# Reshaping a helical minibinder against a DUF234 protein

The target is a DUF234 domain-containing protein from Actinomycetes: MRPEWTDLERPGSAAQVWKRSQATFCSQVLGPHFEHLARLWTRWHADVSTLGGRRTRVVSGVLPDPANRTSHEIDVVAFSRMDDGREKILAIGEAESGDVIGRAHLDRLERTRALLMARDERATPETRLLLFSVAGFMPHLEEMARAREDVQLVDLERLYGGS

The starting binder has 90 residues: EEEEEEEEEEERREYLEEYEELLEKKRVFKRFMEAVEEAVEEELEEAEEEDDEEAKEFIESGSRRIFKIFRQLFEILKRITEDYKERYLR

The predicted pose of the binder on its target:
């Protein structure tokens, strides 16, 4: 169904429809592509030191949270396999294609790590928190991340460089 | 011994399949970028025919930002694909 197409009959409405189409396009097309690219980067391009280990698989996932009647989508989950065959969760991540990433995004990812640790022994306090951004990061988040090895901020330039 | 050779051959086959999937993803993304570019060109032609300079400027400004982002994502995908080939295939 295309409810916005009736707006095309007015001269100024074409620009407004394009503006809405751009936003829908970005959220429904750019977003999923960026999430996939973040997983590819994590799987094939990120340094071992960035993830805190050698990953063997990278997926997306959903963490149920029945206590709050919700679930948490996790755009990136990186696993390693230890020498004894057990798995470890090296990193979890969120990819944001629209908004500048700030403290609220980190807080949500920290809460997701805490919930995961409570229910899955493969997650630890050292599990990396990866934040992937198209639009960039708030300056205070960048400052804080420099002091925390477990927080990794990945902008487009870092995605290209592979570190 | 013979099992190790079969396992290595299967592993190399899996790498080749993953590489082919990366190439296809790159191909699809490029075709997608081209389709968006064509759609923008059509909208610009309509704004020009209507002599709507405000619409023309809006479309040009918005499309420039979007194409810059898509181009950057395409180059990253291309880099990842090339790195995969160099690391896991000969």
């Amino acid at each position: 169904m295309r409810p916005e197409w009736t707006d095309l009959e007015r001269p100024g409405s074409a620009a407004q429809v394009w503006k809405r189409s751009q936003a829908t396009f970005c959220s429904q097309v750019l977003g999923p592509h960026f999430e996939h690219l973040a997983r590819l980067w994590t799987r094939w391009h990120a340094d071992v030191s960035t993830l805190g280990g050698r990953r063997t698989r990278v997926v997306s996932g959903v963490l149920p949270d029945p206590a709050n009647r919700t679930s948490h989508e996790i755009d990136v989950v990186a696993f390693s396999r230890m020498d004894d065959g057990r798995e470890k969760i090296l990193a979890i991540g969120e990819a944001e294609s629209g908004d500048v990433i700030g403290r609220a995004h980190l807080d949500r990812l920290e809460r997701t790590r805490a919930l995961l640790m409570a229910r899955d022994e493969r997650a630890t306090p050292e599990t990396r928190l990866l934040l992937f951004s198209v639009a960039g990061f708030m300056p205070h988040l960048e400052e804080m991340a420099r002091a925390r090895e477990d927080v990794q901020l990945v902008d487009l330039e870092r995605l290209y460089g592979g570190s | 011994e013979e099992e190790e050779e079969e396992e290595e051959e299967e592993e190399r086959r899996e790498y080749l399949e993953e590489y082919e999937e990366l190439l296809e993803k790159k191909r699809v993304f490029k075709r997608f970028m081209e389709a968006v570019e064509e759609a923008v060109e059509e909208e610009l032609e309509e704004a020009e025919e209507e002599d709507d300079e405000e619409a023309k400027e809006f479309i040009e400004s918005g499309s420039r930002r979007i194409f810059k982002i898509f181009r950057q994502l395409f180059e990253i995908l291309k880099r990842i694909t090339e790195d995969y080939k160099e690391r896991y295939l000969r």

The site is mostly helical and rich in aromatic and aliphatic side chains. The binder's two helices run from the target's Trp18 and Gln22, past Phe25, Leu30, His33 and Leu37, to Trp44, His45 and Tyr160. All structures and binding outcomes here are computed, not measured.

Each trial swaps binder residues in the incumbent, the best design so far, and is judged against it.

## Trial 1: Positions 43 and 62

Swapping Glu43 to Phe in helix 1 and Gly62 to Gln in helix 2 weakens predicted binding. Glu43 rests against the target's Trp18, and Phe adds Trp5 and Val17. Gly62 only grazes the target's Gln22, whereas Gln hydrogen-bonds to it and touches Trp18. Farther away, binder Asp83 loses its hydrogen bond to target His45. Added contact is no guarantee of improvement, and neither swap can be blamed alone.

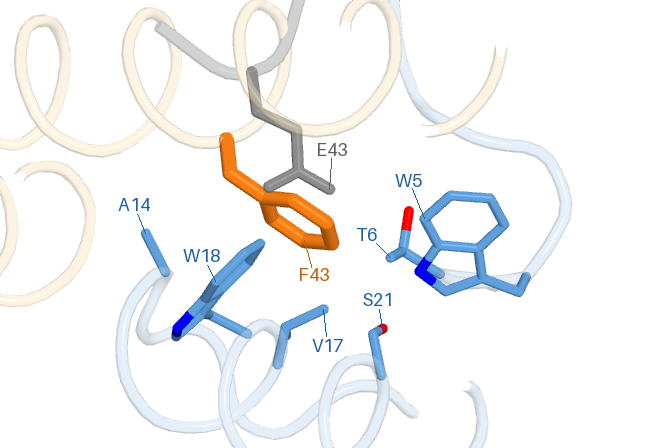
Glu43 to Phe, with the old side chain gray, the new one orange, and target residues including Trp5, Val17 and Trp18 blue. Only one of the repeated predictions is pictured each time, with dashes for its possible hydrogen bonds; the text counts only contacts that most of the models share.

## Trial 2: Positions 73 and 87

With Leu73 to Ile and Arg87 to His, both in helix 2, predicted binding is far weaker. Leu73 sits against the target's Phe34 and Leu37, while Arg87 hydrogen-bonds to the backbone of target Trp44. The variant cannot be placed reliably, so its contacts are unknown. Ile's branching near the backbone or His's shorter reach could be responsible.

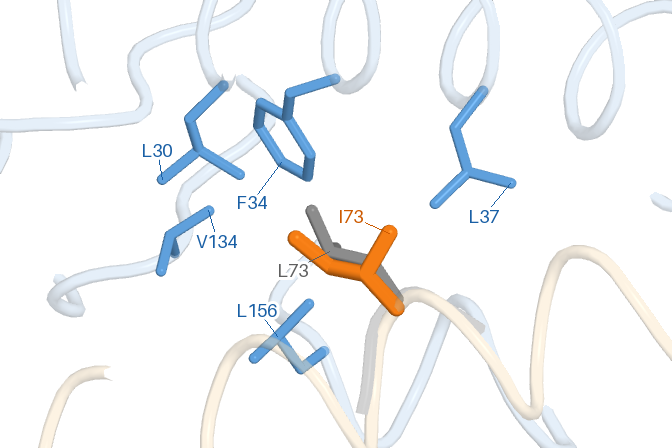
Leu73 to Ile, with target Leu30, Phe34, Leu37 and Leu156.

## Trial 3: Position 62

Gly62 to Ser makes predicted binding stronger. Where Gly scarcely meets the target's Gln22, Ser hydrogen-bonds to both Gln22 and Trp18. Binder Ala39, Glu43 and Glu46 also gain contacts, although Phe70 leaves target Phe25. A small hydroxyl seems well suited to these polar groups, supplying bonds with little bulk. Ser62 joins the incumbent.

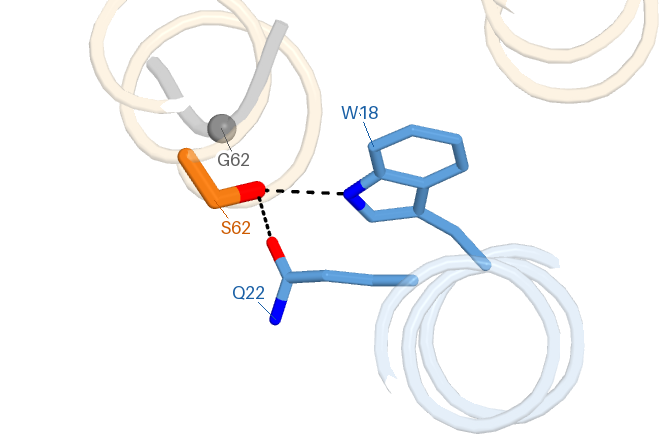
Gly62 to Ser, with target Trp18 and Gln22.

## Trial 4: Position 18

Shortening Glu18 to Asp in helix 1 leaves predicted binding about the same. Both acids lie against the target's Trp44, suggesting that either length serves. Binder Ile80 loses contact with target Leu40 and Trp44 at no evident cost. The incumbent stays.

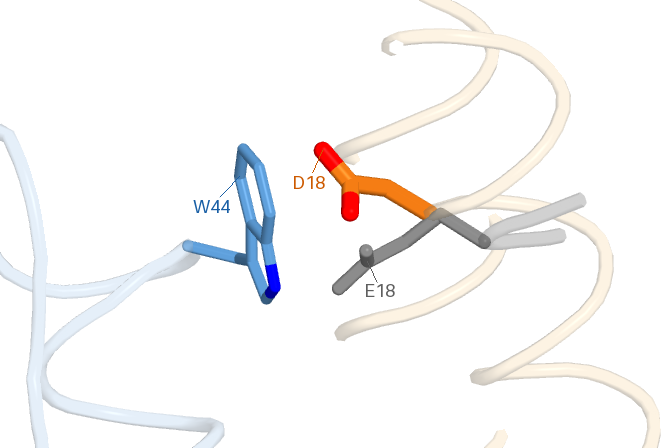
Glu18 to Asp, with target Trp44.

## Trial 5: Positions 50 and 75

Glu50 to Met, in helix 1, and Glu75 to Met, in helix 2, give weaker predicted binding. Position 50 gives up its faint contact with the target's Ser13 and Ala14, while position 75 goes from brushing target Tyr160 to resting against it. These contacts do not explain the decline, though trading charges for greasy groups at the interface's edge may be unfavorable.

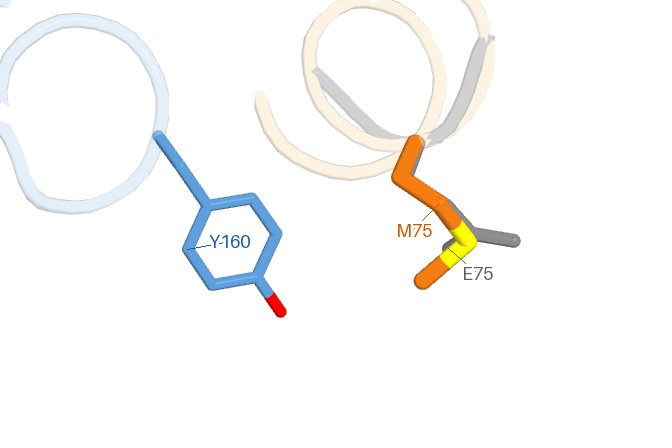
Glu75 to Met, with target Tyr160.

## Trial 6: Positions 45 and 59

Swapping Glu45 to Tyr in helix 1 and Ile59 to Leu in helix 2 makes predicted binding far weaker. Position 45 has no lasting target contact either way. Ile59 fits against the target's Ala14 and Trp18, but Leu only skims Trp18, and binder Glu43 loses target Val17 and Trp18. The altered branching at 59 is the likelier cause, though the pair does not isolate it.

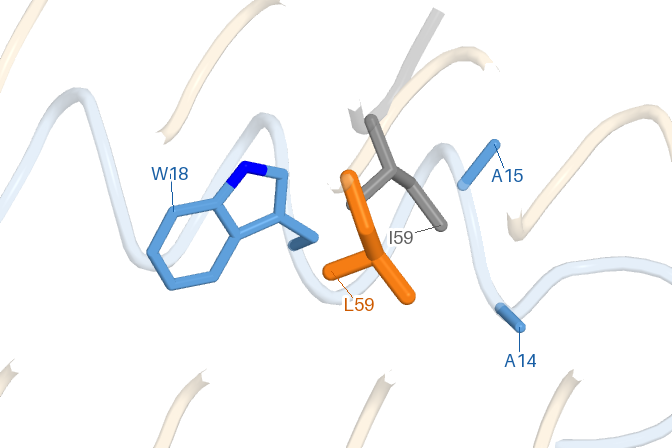
Ile59 to Leu, with target Ala14, Ala15 and Trp18.

## Trial 7: Position 59

When Ile59 is swapped to Phe, predicted binding is far weaker. The ring keeps the target's Trp18 but loses Ala14, and contacts shift along helix 1. Since Leu also misses Ala14, this spot seems to need Ile's particular shape, beyond simple hydrophobicity.

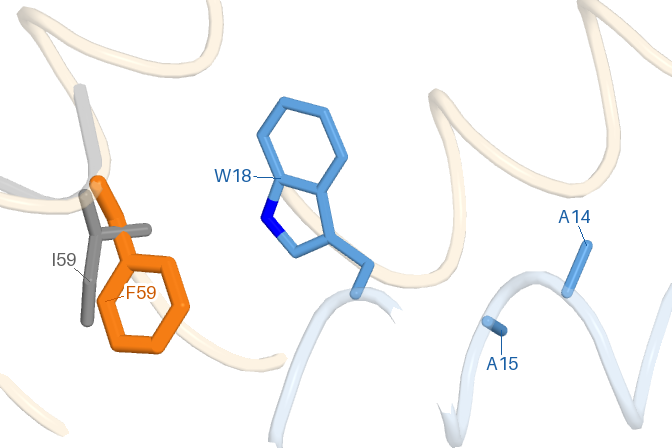
Ile59 to Phe, with target Ala14, Ala15 and Trp18.

## Trial 8: Positions 46 and 72

Glu46 to Gln in helix 1, with Gln72 to Asn in helix 2, barely changes predicted binding. Gln46 keeps the target's Ala14 and adds Arg10, while the shorter Asn72 mostly withdraws from target Leu156. The effects may cancel, or both may be small. Neither swap is kept.

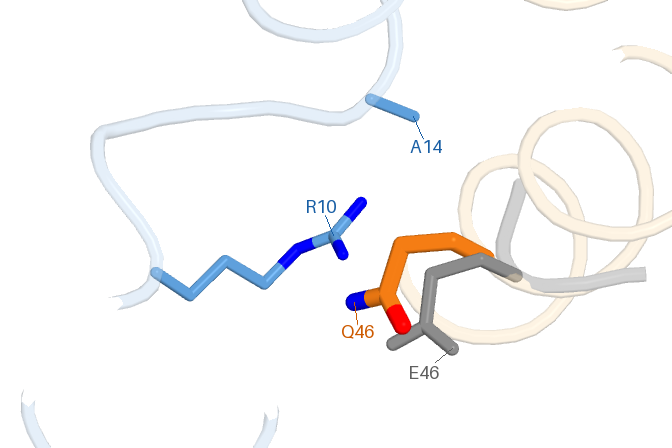
Glu46 to Gln, with target Arg10 and Ala14.

## Trial 9: Position 72

Replacing Gln72 with Phe weakens predicted binding. Phe retains the target's Leu156 and reaches Tyr160, but binder Ile76, a helical turn away, loses Leu156. The ring may be crowding out a useful neighbor, which the smaller Gln and Asn avoid.

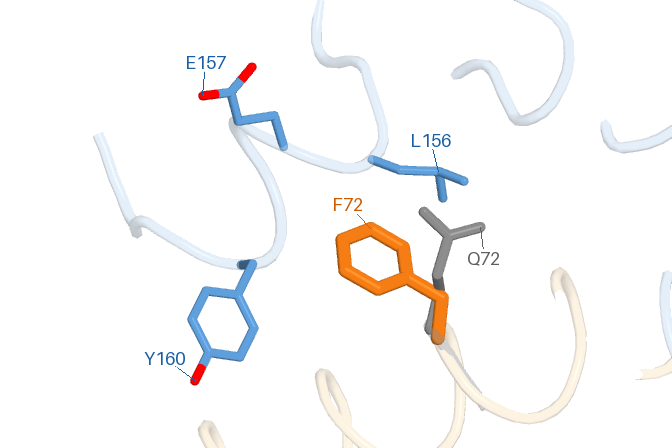
Gln72 to Phe, with target Leu156, Glu157 and Tyr160.

## Trial 10: Position 29

Phe29 to Leu, in helix 1, makes predicted binding far weaker. Both side chains touch the target's His33, but distant contacts disappear: binder Ala39 with target Phe25, Phe58 with Ala15, and Leu77 with Leu37. Leu may alter how the helices sit, though the local contact offers no explanation.

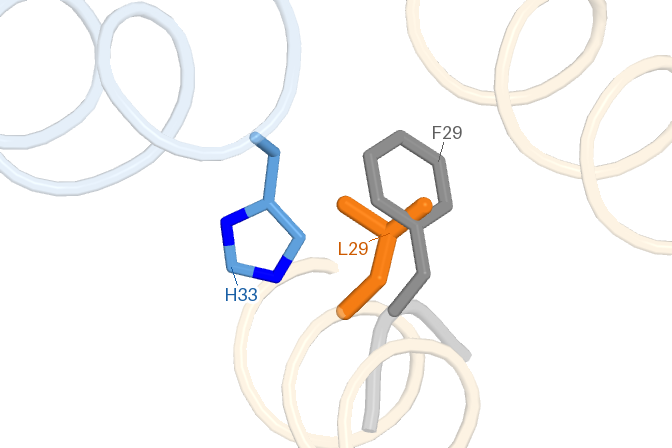
Phe29 to Leu, with target His33.

## Trial 11: Position 69

With Ile69 swapped to Pro in helix 2, predicted binding is far weaker. Ile69 nestles against the target's Leu30 and Val134, while the variant has no dependable modelled position. Pro lacks the backbone hydrogen that a helix needs for bonding, so it probably distorts the helix as well as removing a hydrophobic contact.

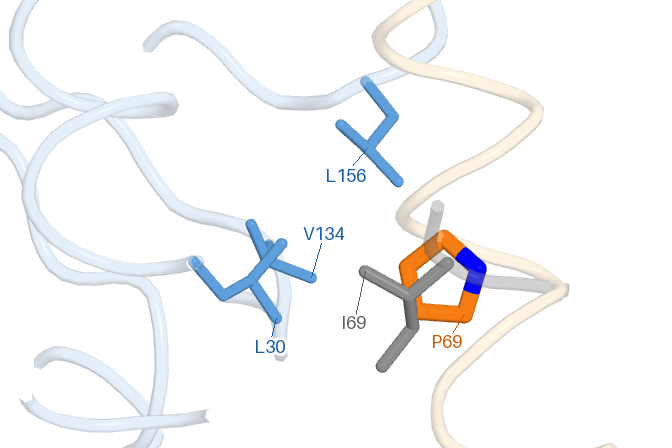
Ile69 to Pro, with target Leu30, Val134 and Leu156.

## Trial 12: Position 39

Ala39 to Glu, in helix 1, leaves predicted binding essentially level. Ala touches the target's Phe25; Glu keeps that, reaches Trp18 and hydrogen-bonds to Ser21. The cost of drawing a charge out of water may offset the new bond. Ala39 stays.

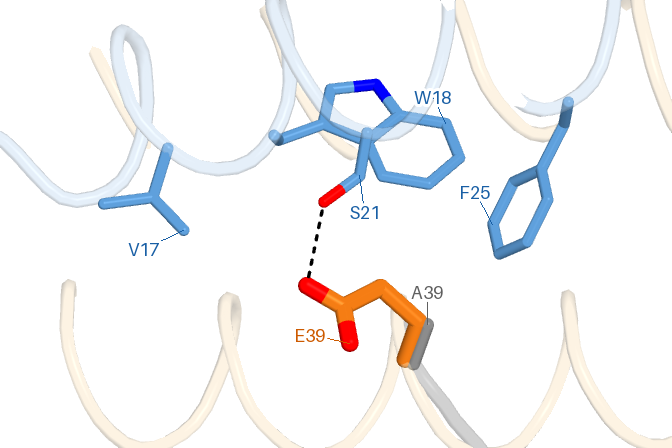
Ala39 to Glu, with target Trp18, Ser21 and Phe25.

## Trial 13: Positions 29 and 46

Combining Phe29 to Asp with Glu46 to Lys gives about the same predicted binding. Asp still meets the target's His33. Lys loosens the contact with target Ala14 and brushes Leu8 and Arg10. Asp might suit histidine's polar ring, or Lys might compensate for a loss. Either way, an aromatic residue at 29 is not indispensable. The incumbent is unchanged.

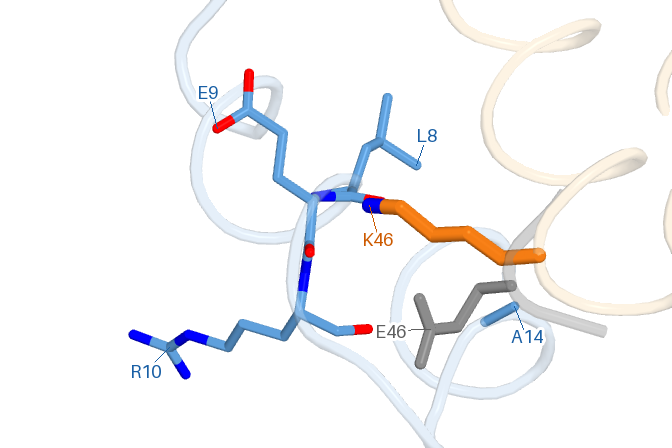
Glu46 to Lys, with target Leu8, Arg10 and Ala14.

## Trial 14: Positions 29 and 45

Pairing Phe29 to Leu with Glu45 to Val makes predicted binding far weaker. Leu keeps the target's His33, and position 45 remains out of steady contact. Binder Phe58, Leu73 and Ile80 lose target Ala15, Leu37 and Trp41, respectively. Leu29 alone fares similarly in trial 10, so it probably accounts for this decline.

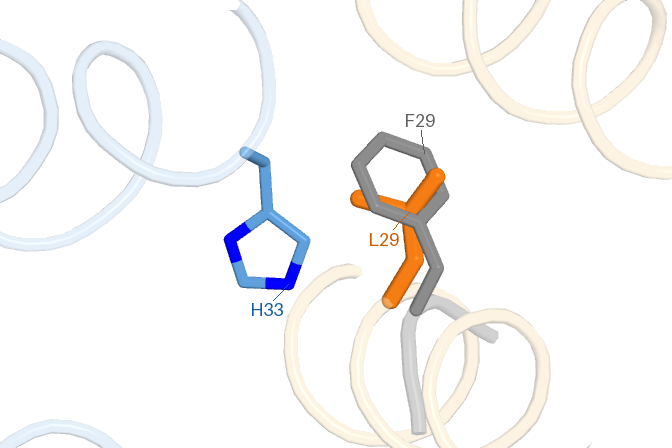
Phe29 to Leu, with target His33.

## Trial 15: Position 80

Swapping Ile80 to Leu in helix 2 strengthens predicted binding. Ile contacts the target's Leu40, Trp41, Trp44 and His45. Leu gives up Trp44, keeps the rest and gains a hydrogen bond from its backbone to His45. Meanwhile, binder Tyr15 reaches target Trp44, and Tyr88 bonds to that residue's backbone. Branching farther from the main chain may let the helix settle better. Leu80 is carried forward.

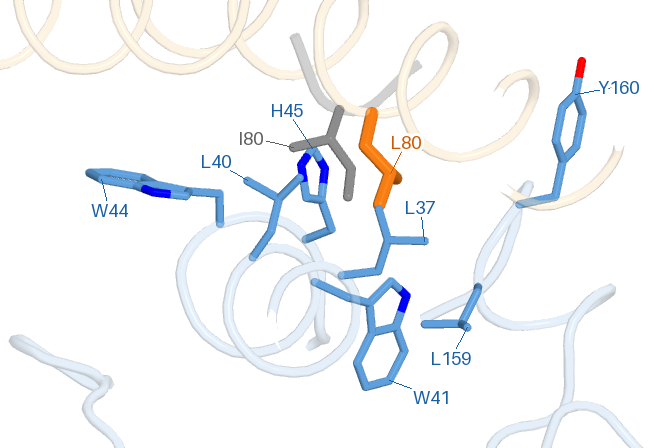
Ile80 to Leu, with target Leu40, Trp41, Trp44 and His45.

## Trial 16: Positions 21 and 79

With Glu21 to Asp in helix 1 and Arg79 to Lys in helix 2, predicted binding is stronger. Position 21 makes no persistent target contact in either form. Arg79 lies along the target's Tyr160; Lys does too, and also hydrogen-bonds to its backbone. Binder Leu73 and Leu77 gain target His33, while Asp83 leaves His45. Lys's compact amine may suit that backbone, but its contribution is not isolated. Both swaps are kept.

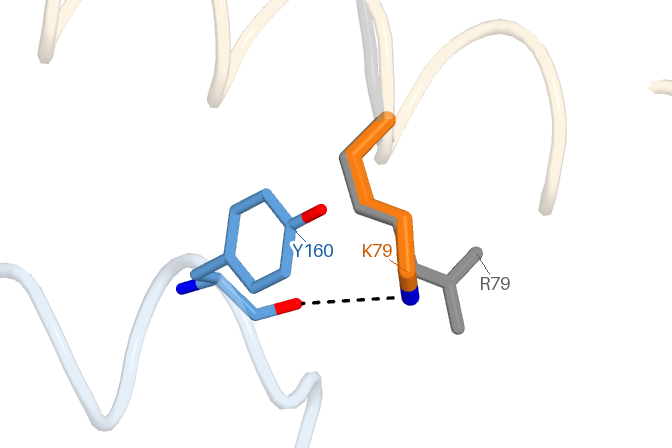
Arg79 to Lys, with target Tyr160.

## Trial 17: Positions 11 and 32

Glu11 to Leu and Phe32 to Ser, both in helix 1, give stronger predicted binding. Position 11 stays clear of steady target contact. Phe32 leans on the target's Phe25 and Val29, whereas Ser hydrogen-bonds to His33. Binder Phe70 picks up target Val29, as Leu73 and Leu77 release His33. Ser may supply a polar partner while making room for Phe70, though Leu11 could also contribute. Both swaps enter the incumbent.

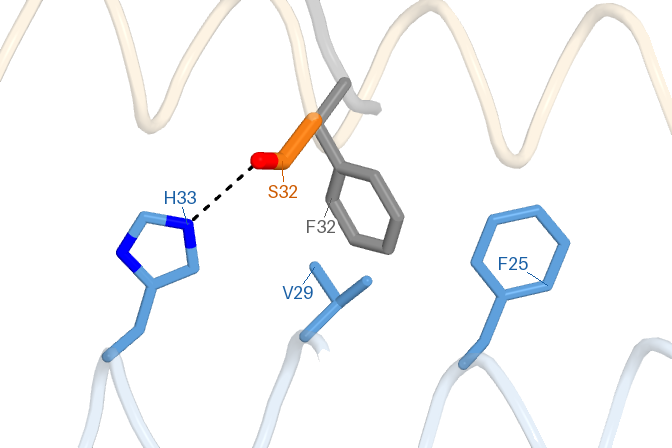
Phe32 to Ser, with target Phe25, Val29 and His33.

## The resulting design

The best design comes from trial 17 and carries Leu11, Asp21, Ser32, Ser62, Lys79 and Leu80. Its predicted binding is far stronger than the starting binder's, and its interface is modelled with confidence.

Its sequence is: EEEEEEEEEELRREYLEEYEDLLEKKRVFKRSMEAVEEAVEEELEEAEEEDDEEAKEFIESSSRRIFKIFRQLFEILKKLTEDYKERYLR

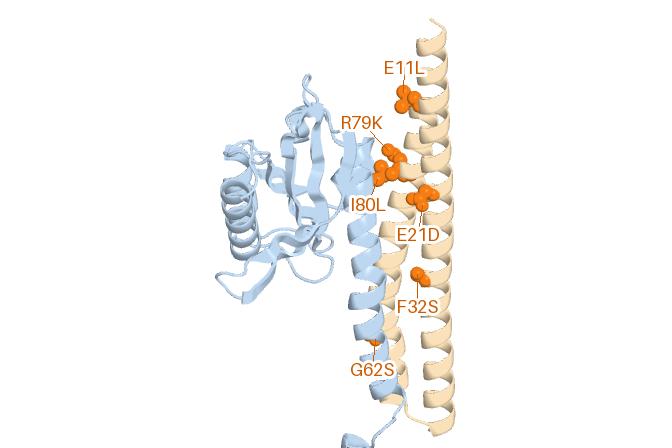
The whole final complex, with the target pale blue, the binder pale orange, and side chains that differ from the start as orange spheres.

## What this target wants

The predictions favor an unbroken helix 2 with a carefully shaped hydrophobic face. Binder Ile59 fits the target's Ala14 and Trp18, with Phe58 and Ile66 also meeting Trp18. Binder Ile69, Phe70, Leu73 and Ile76 cover the stretch around target Leu30, Leu37 and Leu156, and Leu80 fits beside Trp41 and His45. Branching matters locally: Ile is preferred at 59, but Leu at 80. Binder Tyr15, Tyr84 and Tyr88 gather around target Trp44, though their positions are untested.

The favored polar contacts are Ser62 with the target's Trp18 and Gln22 and, less certainly because they arrive in paired swaps, Ser32 with target His33 and Lys79 with the backbone of target Tyr160. Binder positions 18, 39 and 46 appear to tolerate the polar alternatives tried.

The predictions argue against Pro at 69, Leu at 29, and Phe at 59 or 72, and probably Leu at 59. They also disfavor the combinations Ile73 with His87, Phe43 with Gln62, and Met50 with Met75. Overall, they favor close fit and well-placed hydrogen bonds over added hydrophobic bulk.